# Fitting an antibody to a helical Paenibacillus protein

A helical surface that mixes exposed hydrocarbon with charged side chains poses a chemical problem: a binder must cover the greasy patches without stripping water from polar groups it cannot pair. Here an antibody Fv faces such a site on a DUF2508 domain-containing protein from Paenibacillus. Every structure and effect described is a prediction, with no binding measurements behind it.

Target sequence: MEYKRELYAEVVNALKEWERARIAFQEAVGHDEVDVAIYTLEAAERRYQIQLKAAKQAQVDWDAFRNGSYFGESS

Starting design: VH: EVQLVESGGGLVQPGGSLRLSCAASGFTSSSDLMHWVRQAPGKGLEWVASIFILVGISYYADSVKGRFTISADTSKNTAYLQMNSLRAEDTAVYYCARSILKTRNYYTFTYWGQGTLVTVSS VL: DIQMTQSPSSLSASVGDRVTITCRASQSISSAVAWYQQKPGKAPKLLIYSASSLQSGVPSRFSGSRSGTDFTLTISSLQPEDFATYYCQQLGIPPLTFGQGTKVEIK

Predicted complex (target, then binder):
Amino acid sequence: MEYKRELYAEVVNALKEWERARIAFQEAVGHDEVDVAIYTLEAAERRYQIQLKAAKQAQVDWDAFRNGSYFGESS
Amino acid sequence: EVQLVESGGGLVQPGGSLRLSCAASGFTSSSDLMHWVRQAPGKGLEWVASIFILVGISYYADSVKGRFTISADTSKNTAYLQMNSLRAEDTAVYYCARSILKTRNYYTFTYWGQGTLVTVSS
Amino acid sequence: DIQMTQSPSSLSASVGDRVTITCRASQSISSAVAWYQQKPGKAPKLLIYSASSLQSGVPSRFSGSRSGTDFTLTISSLQPEDFATYYCQQLGIPPLTFGQGTKVEIK
């Protein structure tokens, strides 16, 4: 299902954004940059939770998409 | 009732492999994060690996990178730790843990299993 | 990597004493700290999350606080069942490092 694939992709994207926020926090220098990075990190976490909830409600097949089976073309 | 049950521990020779399992039950809208933490005899806790069980994104301690692989099977509500190229210093009780993501929660390890012993010895 | 320096490594105290255990993070991690209790032969048990929030079912004599990168676990009146090892953990950035632990002995 293309809609379910889009929801899964949005969850993965939100998690990658959260990962980028963690890297930025690790690289932040100075109190002000660290403070901003922490808020950015918390916001990214919340966006991930929102996307995850939507994907769970739509009953995305996590194992199929994670393992590549749902894409149908494992070439 | 929320439970985490580890299995797969045992005695293995250096260079060998072992696969640990962590079966979760009783969770409803539960965590998307599972963890492995180990504790060598008489020592403190050491974080080993974490996985976002739904999308499969994972993190590893430097001491196990390249040798251990964390994975998940959401249909079985189970996480795994594949341990290859085992060394004597990998001898420990291995706990699985699960986070509950809440507003203002920093992925605390809220639920813990009972642990499974891995012994790496000639 | 963020180091969690926990002190003391051990202490002895009497029932009724106020006990303080500290962890210092090597850099700012906001309030991303948890505290755990572990008794011999048992899995760790969560006591405090988000630096100062008490986990459900944990006695109110346990409390946590933060001052900058310094985090404190306090037991206001030590009880016999509080004999255990206590760990802090940072949860901001992998690796999700633990402090080395503090063994509390009751005398």

Numbering runs sequentially along each chain. Binder residues are marked heavy-chain or light-chain, and unmarked residues belong to the target. Each mutant is compared with the parent sequence, the best design up to that point.

## Heavy-chain p.Leu54Pro/p.Leu101Phe/p.Thr103Arg

Following these replacements, the complex is predicted to be less stable. In the parent sequence, heavy-chain Leu54 rests on Trp62 and heavy-chain Thr103 hydrogen-bonds to Arg46. Proline restricts the backbone and arginine could repel Arg46, but the mutant cannot be placed reliably, so both explanations are conjecture.

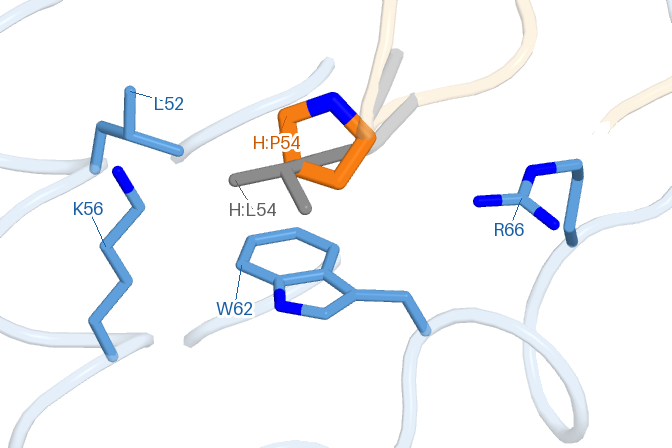
Heavy-chain p.Leu54Pro near Trp62 and Arg66, with the old side chain gray, the new one orange and target residues blue. Dashes in these pictures mark polar contacts in a single prediction; the text counts only contacts that most of the models share.

## Heavy-chain p.Phe52Tyr/p.Leu54Met/p.Thr103Trp

The predicted effect on binding is to weaken it. Heavy-chain Phe52 originally lies against Leu15, Trp18 and Tyr48, where an added hydroxyl might be hard to accommodate. Again the mutant's position is uncertain, and no single replacement can be blamed.

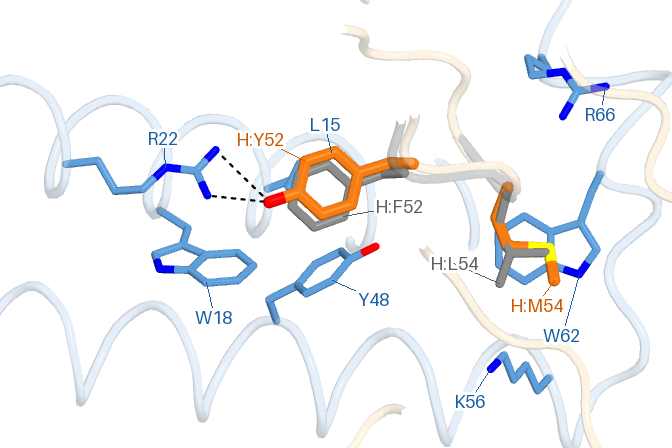
Heavy-chain p.Phe52Tyr/p.Leu54Met near Leu15, Trp18, Tyr48 and Trp62.

## Heavy-chain p.Leu101Glu and light-chain p.Ile29Val

This pair is likely neutral for binding, and the parent sequence stays. Both original side chains only graze the target. Heavy-chain Glu101 forms a salt bridge with Lys56, while heavy-chain Tyr106 loses its hydrogen bond to Glu42; gains and losses may cancel.

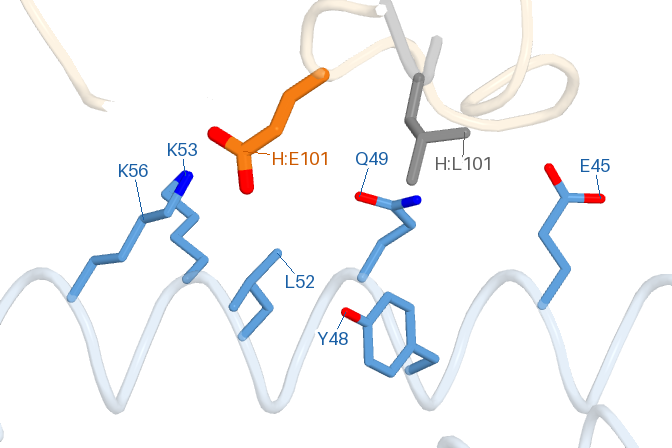
Heavy-chain p.Leu101Glu near Gln49, Lys53 and Lys56.

## Heavy-chain p.Tyr106Met and light-chain p.Gly92Leu

With these replacements, the modelled complex is far more stable, and the mutant becomes the parent sequence. Heavy-chain Tyr106 contacts Glu42, whereas the flexible methionine settles among Trp18, Glu45, Tyr48 and Gln49, its backbone hydrogen-bonding to Glu45. In CDR-L3, leucine covers Phe25 and Leu41, where glycine offers no side chain. Both plausibly bury more hydrophobic surface, though their contributions cannot be separated.

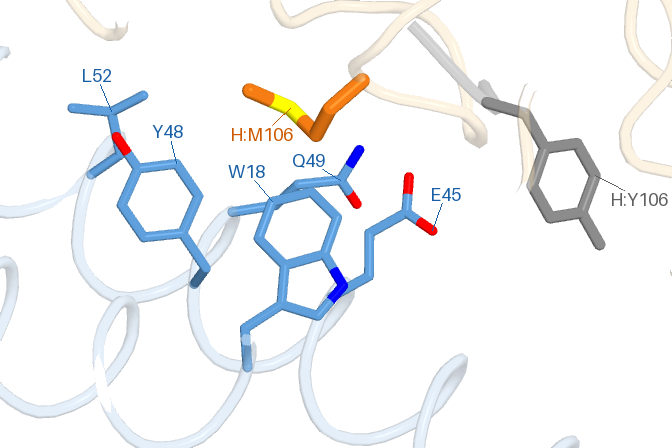
Heavy-chain p.Tyr106Met among Trp18, Glu45, Tyr48 and Gln49, with the old binder laid onto the new pose.

## Heavy-chain p.Val55Tyr/p.Tyr59Gln/p.Asn105Arg

These changes are predicted to weaken binding greatly, and no dependable pose emerges. In the parent sequence, heavy-chain Val55 fits against Tyr8 and Leu15, while heavy-chain Tyr59 lies along Glu19 and Arg22, hydrogen-bonding to the former. Crowding at the first site or loss of the ring at the second could be responsible.

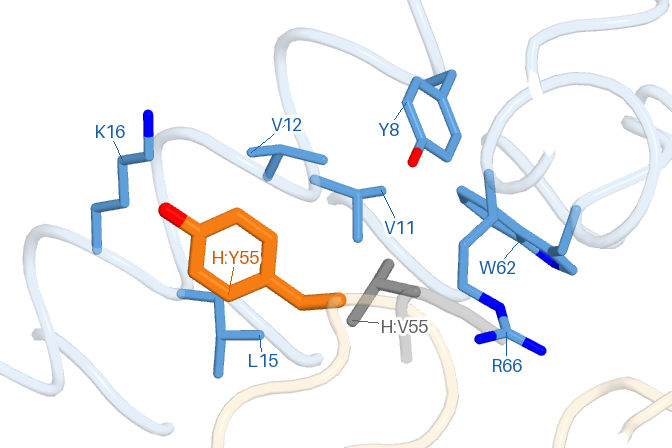
Heavy-chain p.Val55Tyr near Tyr8, Val11, Val12 and Leu15.

## Heavy-chain p.Ser30Asp and light-chain p.Ile93Lys

Relative to the parent sequence, this pair is likely detrimental to binding. Heavy-chain Asp30 gains a salt bridge with Lys56, but light-chain Lys93 meets Ile23 instead of the isoleucine's partners, Arg22, Phe25, Gln26 and Leu41. The binder shifts, and the new ion pair apparently cannot repay the lost packing.

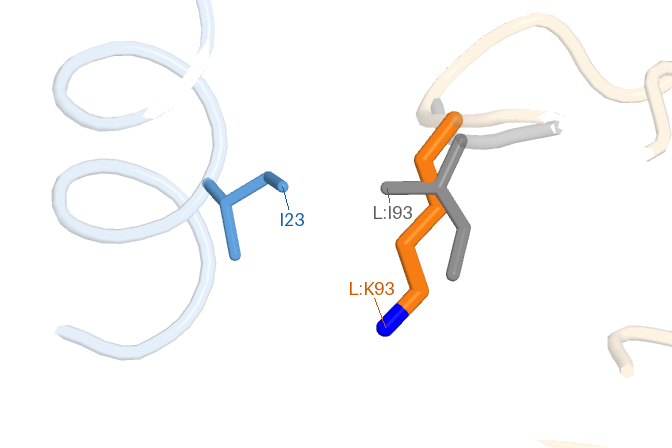
Light-chain p.Ile93Lys beside Ile23, with the old binder laid onto the new pose.

## Heavy-chain p.Phe52Met/p.Leu101Ile/p.Tyr107Gly

After these replacements, the computed complex is much less stable. Heavy-chain Met52 keeps Leu15 and Trp18 but misses Tyr48, heavy-chain Ile101 trades Gln49 for Leu52, and heavy-chain Gly107 gives up the tyrosine's contact with Trp18. Removing two rings probably loosens the aromatic cluster.

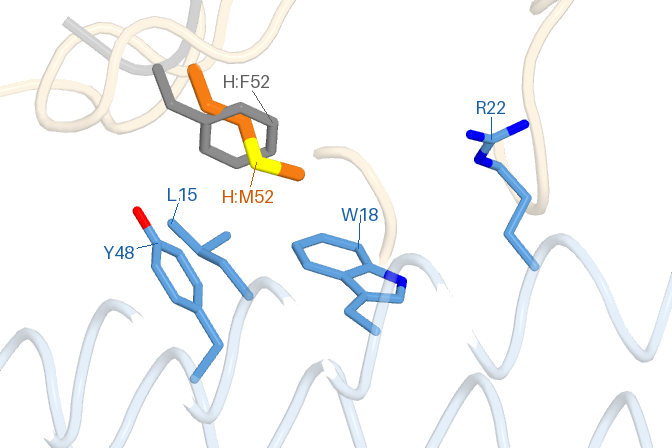
Heavy-chain p.Phe52Met near Leu15, Trp18 and Tyr48.

## Heavy-chain p.Ser30Asn/p.Gly56Asn

The expected effect is a large weakening of binding. Heavy-chain Asn30 reaches Asp63, heavy-chain Asn56 finds no lasting partner, and heavy-chain Leu54 loses its backbone hydrogen bond to Arg66. Glycine may permit a CDR-H2 turn that asparagine disturbs, although the contacts hardly explain so large a loss.

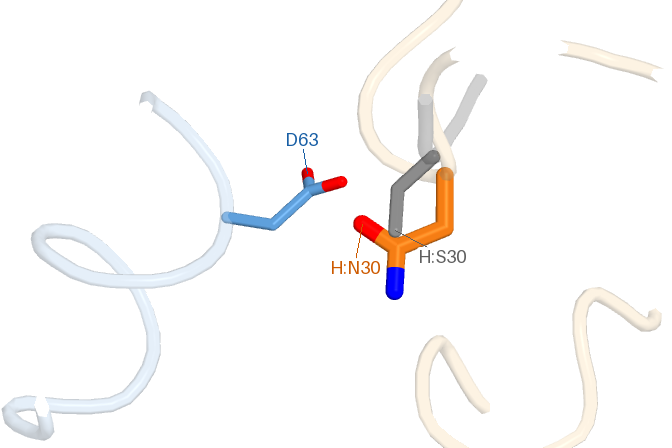
Heavy-chain p.Ser30Asn beside Asp63, with the old binder laid onto the new pose.

## Heavy-chain p.Val55His/p.Tyr59Glu/p.Met106His

This combination is likely to be very detrimental to binding, and its geometry is unresolved. Three side chains that pack against the target all become more polar. Heavy-chain Glu59 could also repel Glu19, the tyrosine's hydrogen-bond partner.

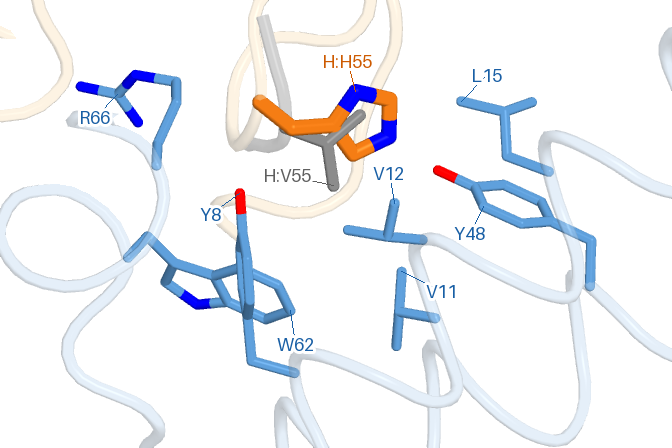
Heavy-chain p.Val55His near Tyr8, Val12 and Leu15, with the mutant laid onto the earlier design's pose.

## Heavy-chain p.Phe52His/p.Ile57Val and light-chain p.Ser30Gly

Following these replacements, the complex is predicted to be more stable, and all three carry forward. Heavy-chain His52 retains the phenylalanine's packing and adds a hydrogen bond to Tyr48, suggesting that a compact polar ring suits this spot. Heavy-chain Val57 still touches Leu15, while light-chain Gly30 gives up a hydrogen bond to Glu42. The gain belongs to the set as a whole.

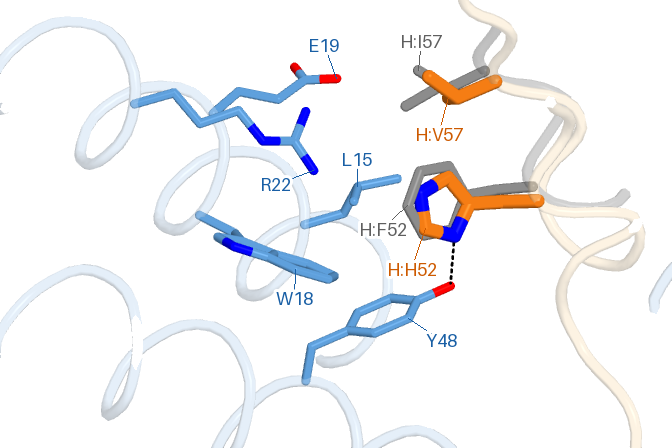
Heavy-chain p.Phe52His/p.Ile57Val near Leu15, Trp18 and Tyr48.

## Heavy-chain p.Ser31Gln/p.Leu54Ile/p.Met106Asn

These replacements weaken predicted binding sharply. Heavy-chain Gln31 makes no lasting contact, and heavy-chain Ile54 keeps the leucine's hold on Trp62 and Arg66. Heavy-chain Asn106 merely brushes Glu45, so vacating the methionine's niche beside Trp18 and Tyr48 is the likeliest cause.

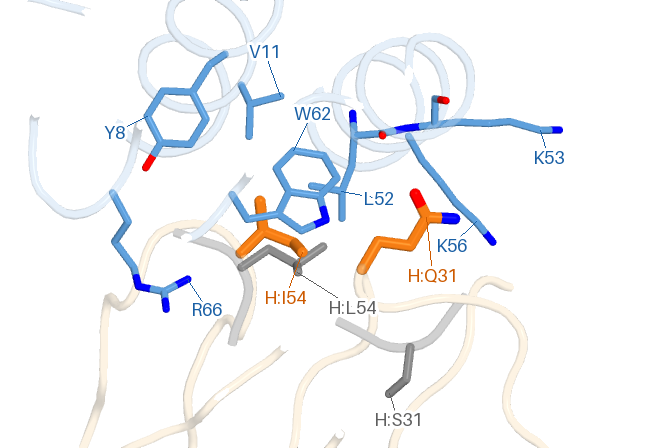
Heavy-chain p.Ser31Gln/p.Leu54Ile near Leu52, Lys56, Trp62 and Arg66.

## Heavy-chain p.Ile53Leu/p.Tyr107Asn and light-chain p.Pro94Glu

This set is likely unfavorable for binding. Light-chain Glu94 forms a salt bridge with Arg22, but heavy-chain Asn107 loses the tyrosine's packing on Trp18 and its hydrogen bond to Arg22. Heavy-chain His52 also loses its bond to Tyr48. Charge pairing seems a poor substitute for this network.

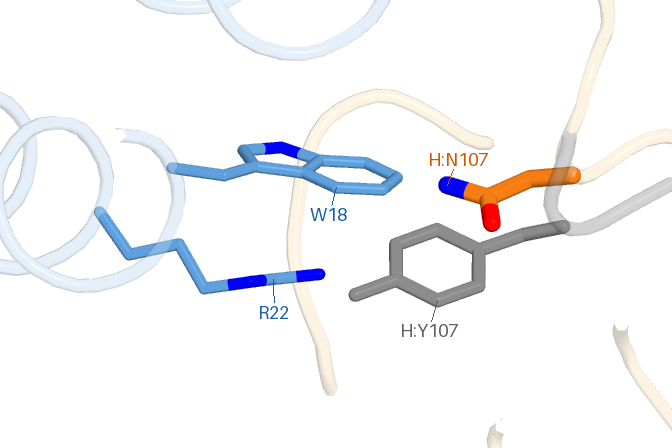
Heavy-chain p.Tyr107Asn near Trp18 and Arg22.

## Heavy-chain p.Thr103Ser and light-chain p.Ser31Asn

With this pair, the modelled complex is less stable. The backbone hydrogen bond from heavy-chain Thr103 to Gln49 disappears, and neither new residue holds a contact. Threonine's branched side chain may help shape CDR-H3, though it is not tested alone.

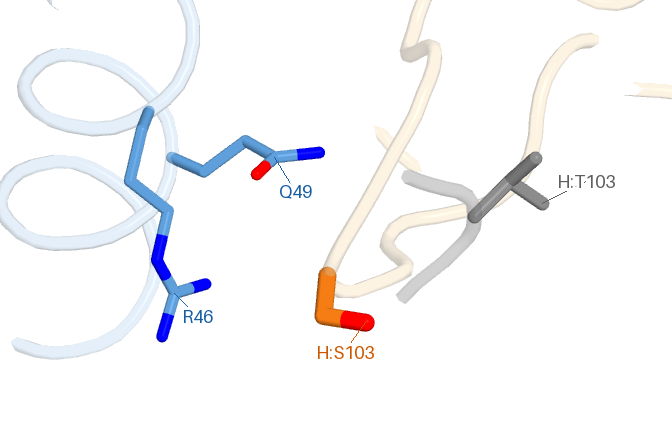
Heavy-chain p.Thr103Ser near Arg46 and Gln49, with the old binder laid onto the new pose.

## Heavy-chain p.Asp32Val/p.Leu101Phe/p.Met106His

The predicted result is much weaker binding, with no trustworthy placement. Valine cannot reproduce the side-chain hydrogen bonding of heavy-chain Asp32, a partner of Tyr48. Rigid rings may also fit poorly where heavy-chain Leu101 meets Leu52 and Lys53, and where heavy-chain Met106 meets Trp18.

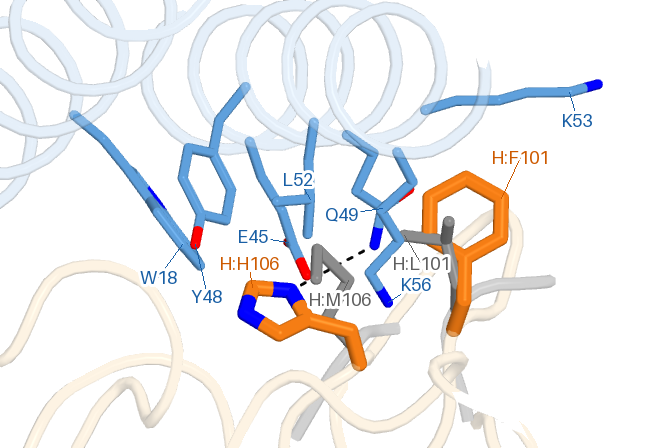
Heavy-chain p.Leu101Phe/p.Met106His near Trp18, Tyr48, Gln49 and Leu52.

## Heavy-chain p.His52Tyr/p.Asn105Thr/p.Met106Pro

These changes are likely detrimental to binding. Heavy-chain Tyr52 hydrogen-bonds to Glu19 and Arg22 instead of Tyr48, and heavy-chain Pro106 forfeits the methionine's contacts. The binder shifts, pulling heavy-chain Asp32 off Tyr48 and Leu52. The new bonds apparently fail to offset this retreat from Tyr48.

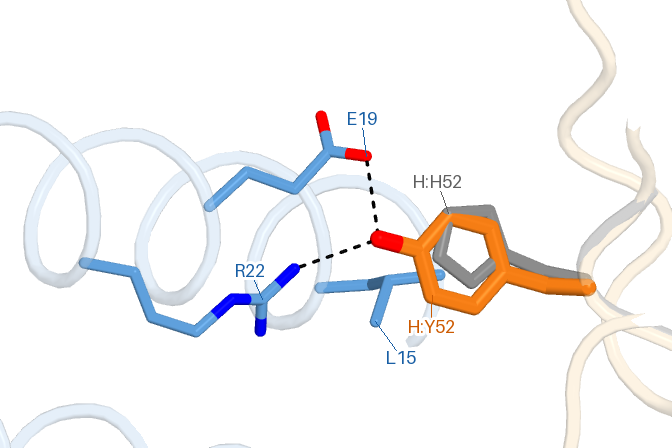
Heavy-chain p.His52Tyr near Leu15, Glu19 and Arg22, with the old binder laid onto the new pose.

## Heavy-chain p.Ser31Asp/p.Ile53Thr and light-chain p.Leu91Tyr

After these replacements, the computed complex is more stable, and the mutant becomes the parent sequence. Heavy-chain Asp31 makes a backbone hydrogen bond with Lys56, which the serine only skims. The other two positions have little or no target contact, yet heavy-chain Arg104 now lies against Glu42 and Glu45. Indirect adjustment of the loops may therefore contribute.

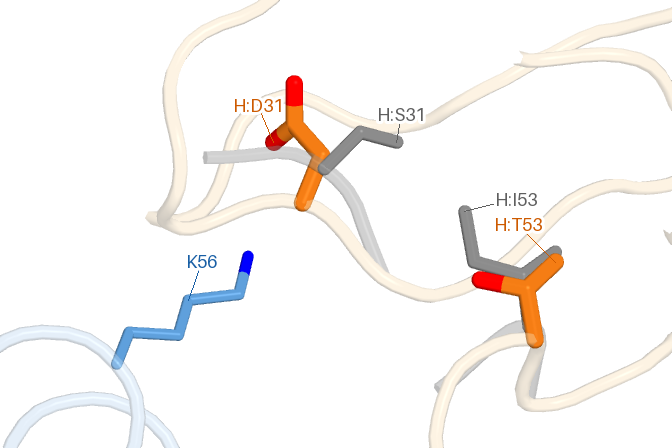
Heavy-chain p.Ser31Asp/p.Ile53Thr, with Lys56 shown.

## Heavy-chain p.Val57Ile/p.Asn105Lys

This pair is expected to weaken binding greatly. Heavy-chain Ile57 touches Leu15 just as valine does, but heavy-chain Lys105 loses the asparagine's backbone bond to Glu45. Heavy-chain Arg104 leaves Glu42 and Glu45, and heavy-chain Tyr59 loses its hydrogen bond to Arg22. Despite its complementary charge, lysine may unsettle CDR-H3.

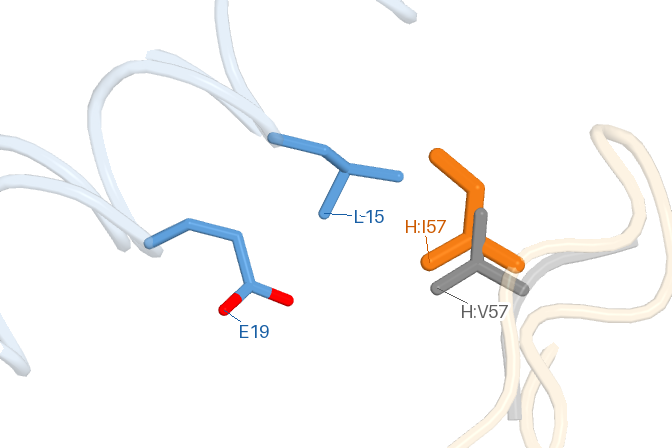
Heavy-chain p.Val57Ile near Leu15 and Glu19.

## The final design and what the target asks for

The best design combines heavy-chain p.Ser31Asp/p.Phe52His/p.Ile53Thr/p.Ile57Val/p.Tyr106Met with light-chain p.Ser30Gly/p.Leu91Tyr/p.Gly92Leu. It is predicted to bind far better than the start, through a confidently modelled interface.

Final sequence: VH: EVQLVESGGGLVQPGGSLRLSCAASGFTSSDDLMHWVRQAPGKGLEWVASIHTLVGVSYYADSVKGRFTISADTSKNTAYLQMNSLRAEDTAVYYCARSILKTRNMYTFTYWGQGTLVTVSS VL: DIQMTQSPSSLSASVGDRVTITCRASQSIGSAVAWYQQKPGKAPKLLIYSASSLQSGVPSRFSGSRSGTDFTLTISSLQPEDFATYYCQQYLIPPLTFGQGTKVEIK

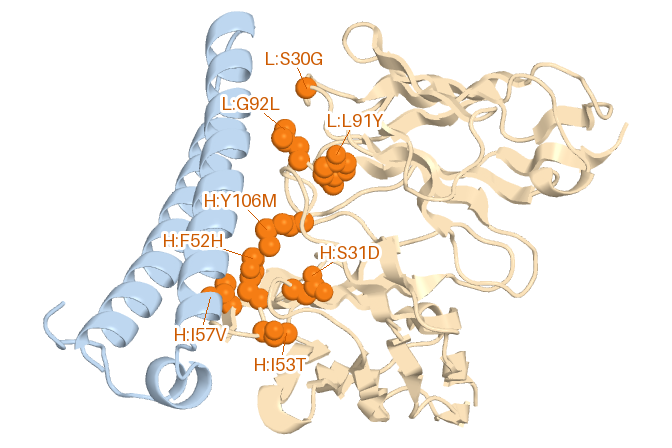
The whole final complex, with the target pale blue, the binder pale orange and side chains that differ from the start as orange spheres.

The predictions favor close packing around Trp18 and Tyr48: flexible, nonpolar heavy-chain Met106, aromatic heavy-chain Tyr107, and heavy-chain Asp32 and His52 as hydrogen-bond partners for Tyr48. They also favor aliphatic side chains on the flanking patches, with light-chain Leu92 on Phe25, Ile38 and Leu41, light-chain Ile93 on Phe25, heavy-chain Val57 on Leu15 and heavy-chain Leu54 on Trp62. At the polar rim, heavy-chain Tyr59 pairs with Glu19 and Arg22, heavy-chain Arg104 and Asn105 meet Glu45, and the CDR-H1 backbone holds Lys56.

Because replacements come in groups, individual preferences remain inferences. The predictions argue against polar residues or proline at heavy-chain 106, bulky rings at heavy-chain 55, removing the heavy-chain tyrosines at 59 and 107, and giving up established packing to gain a salt bridge.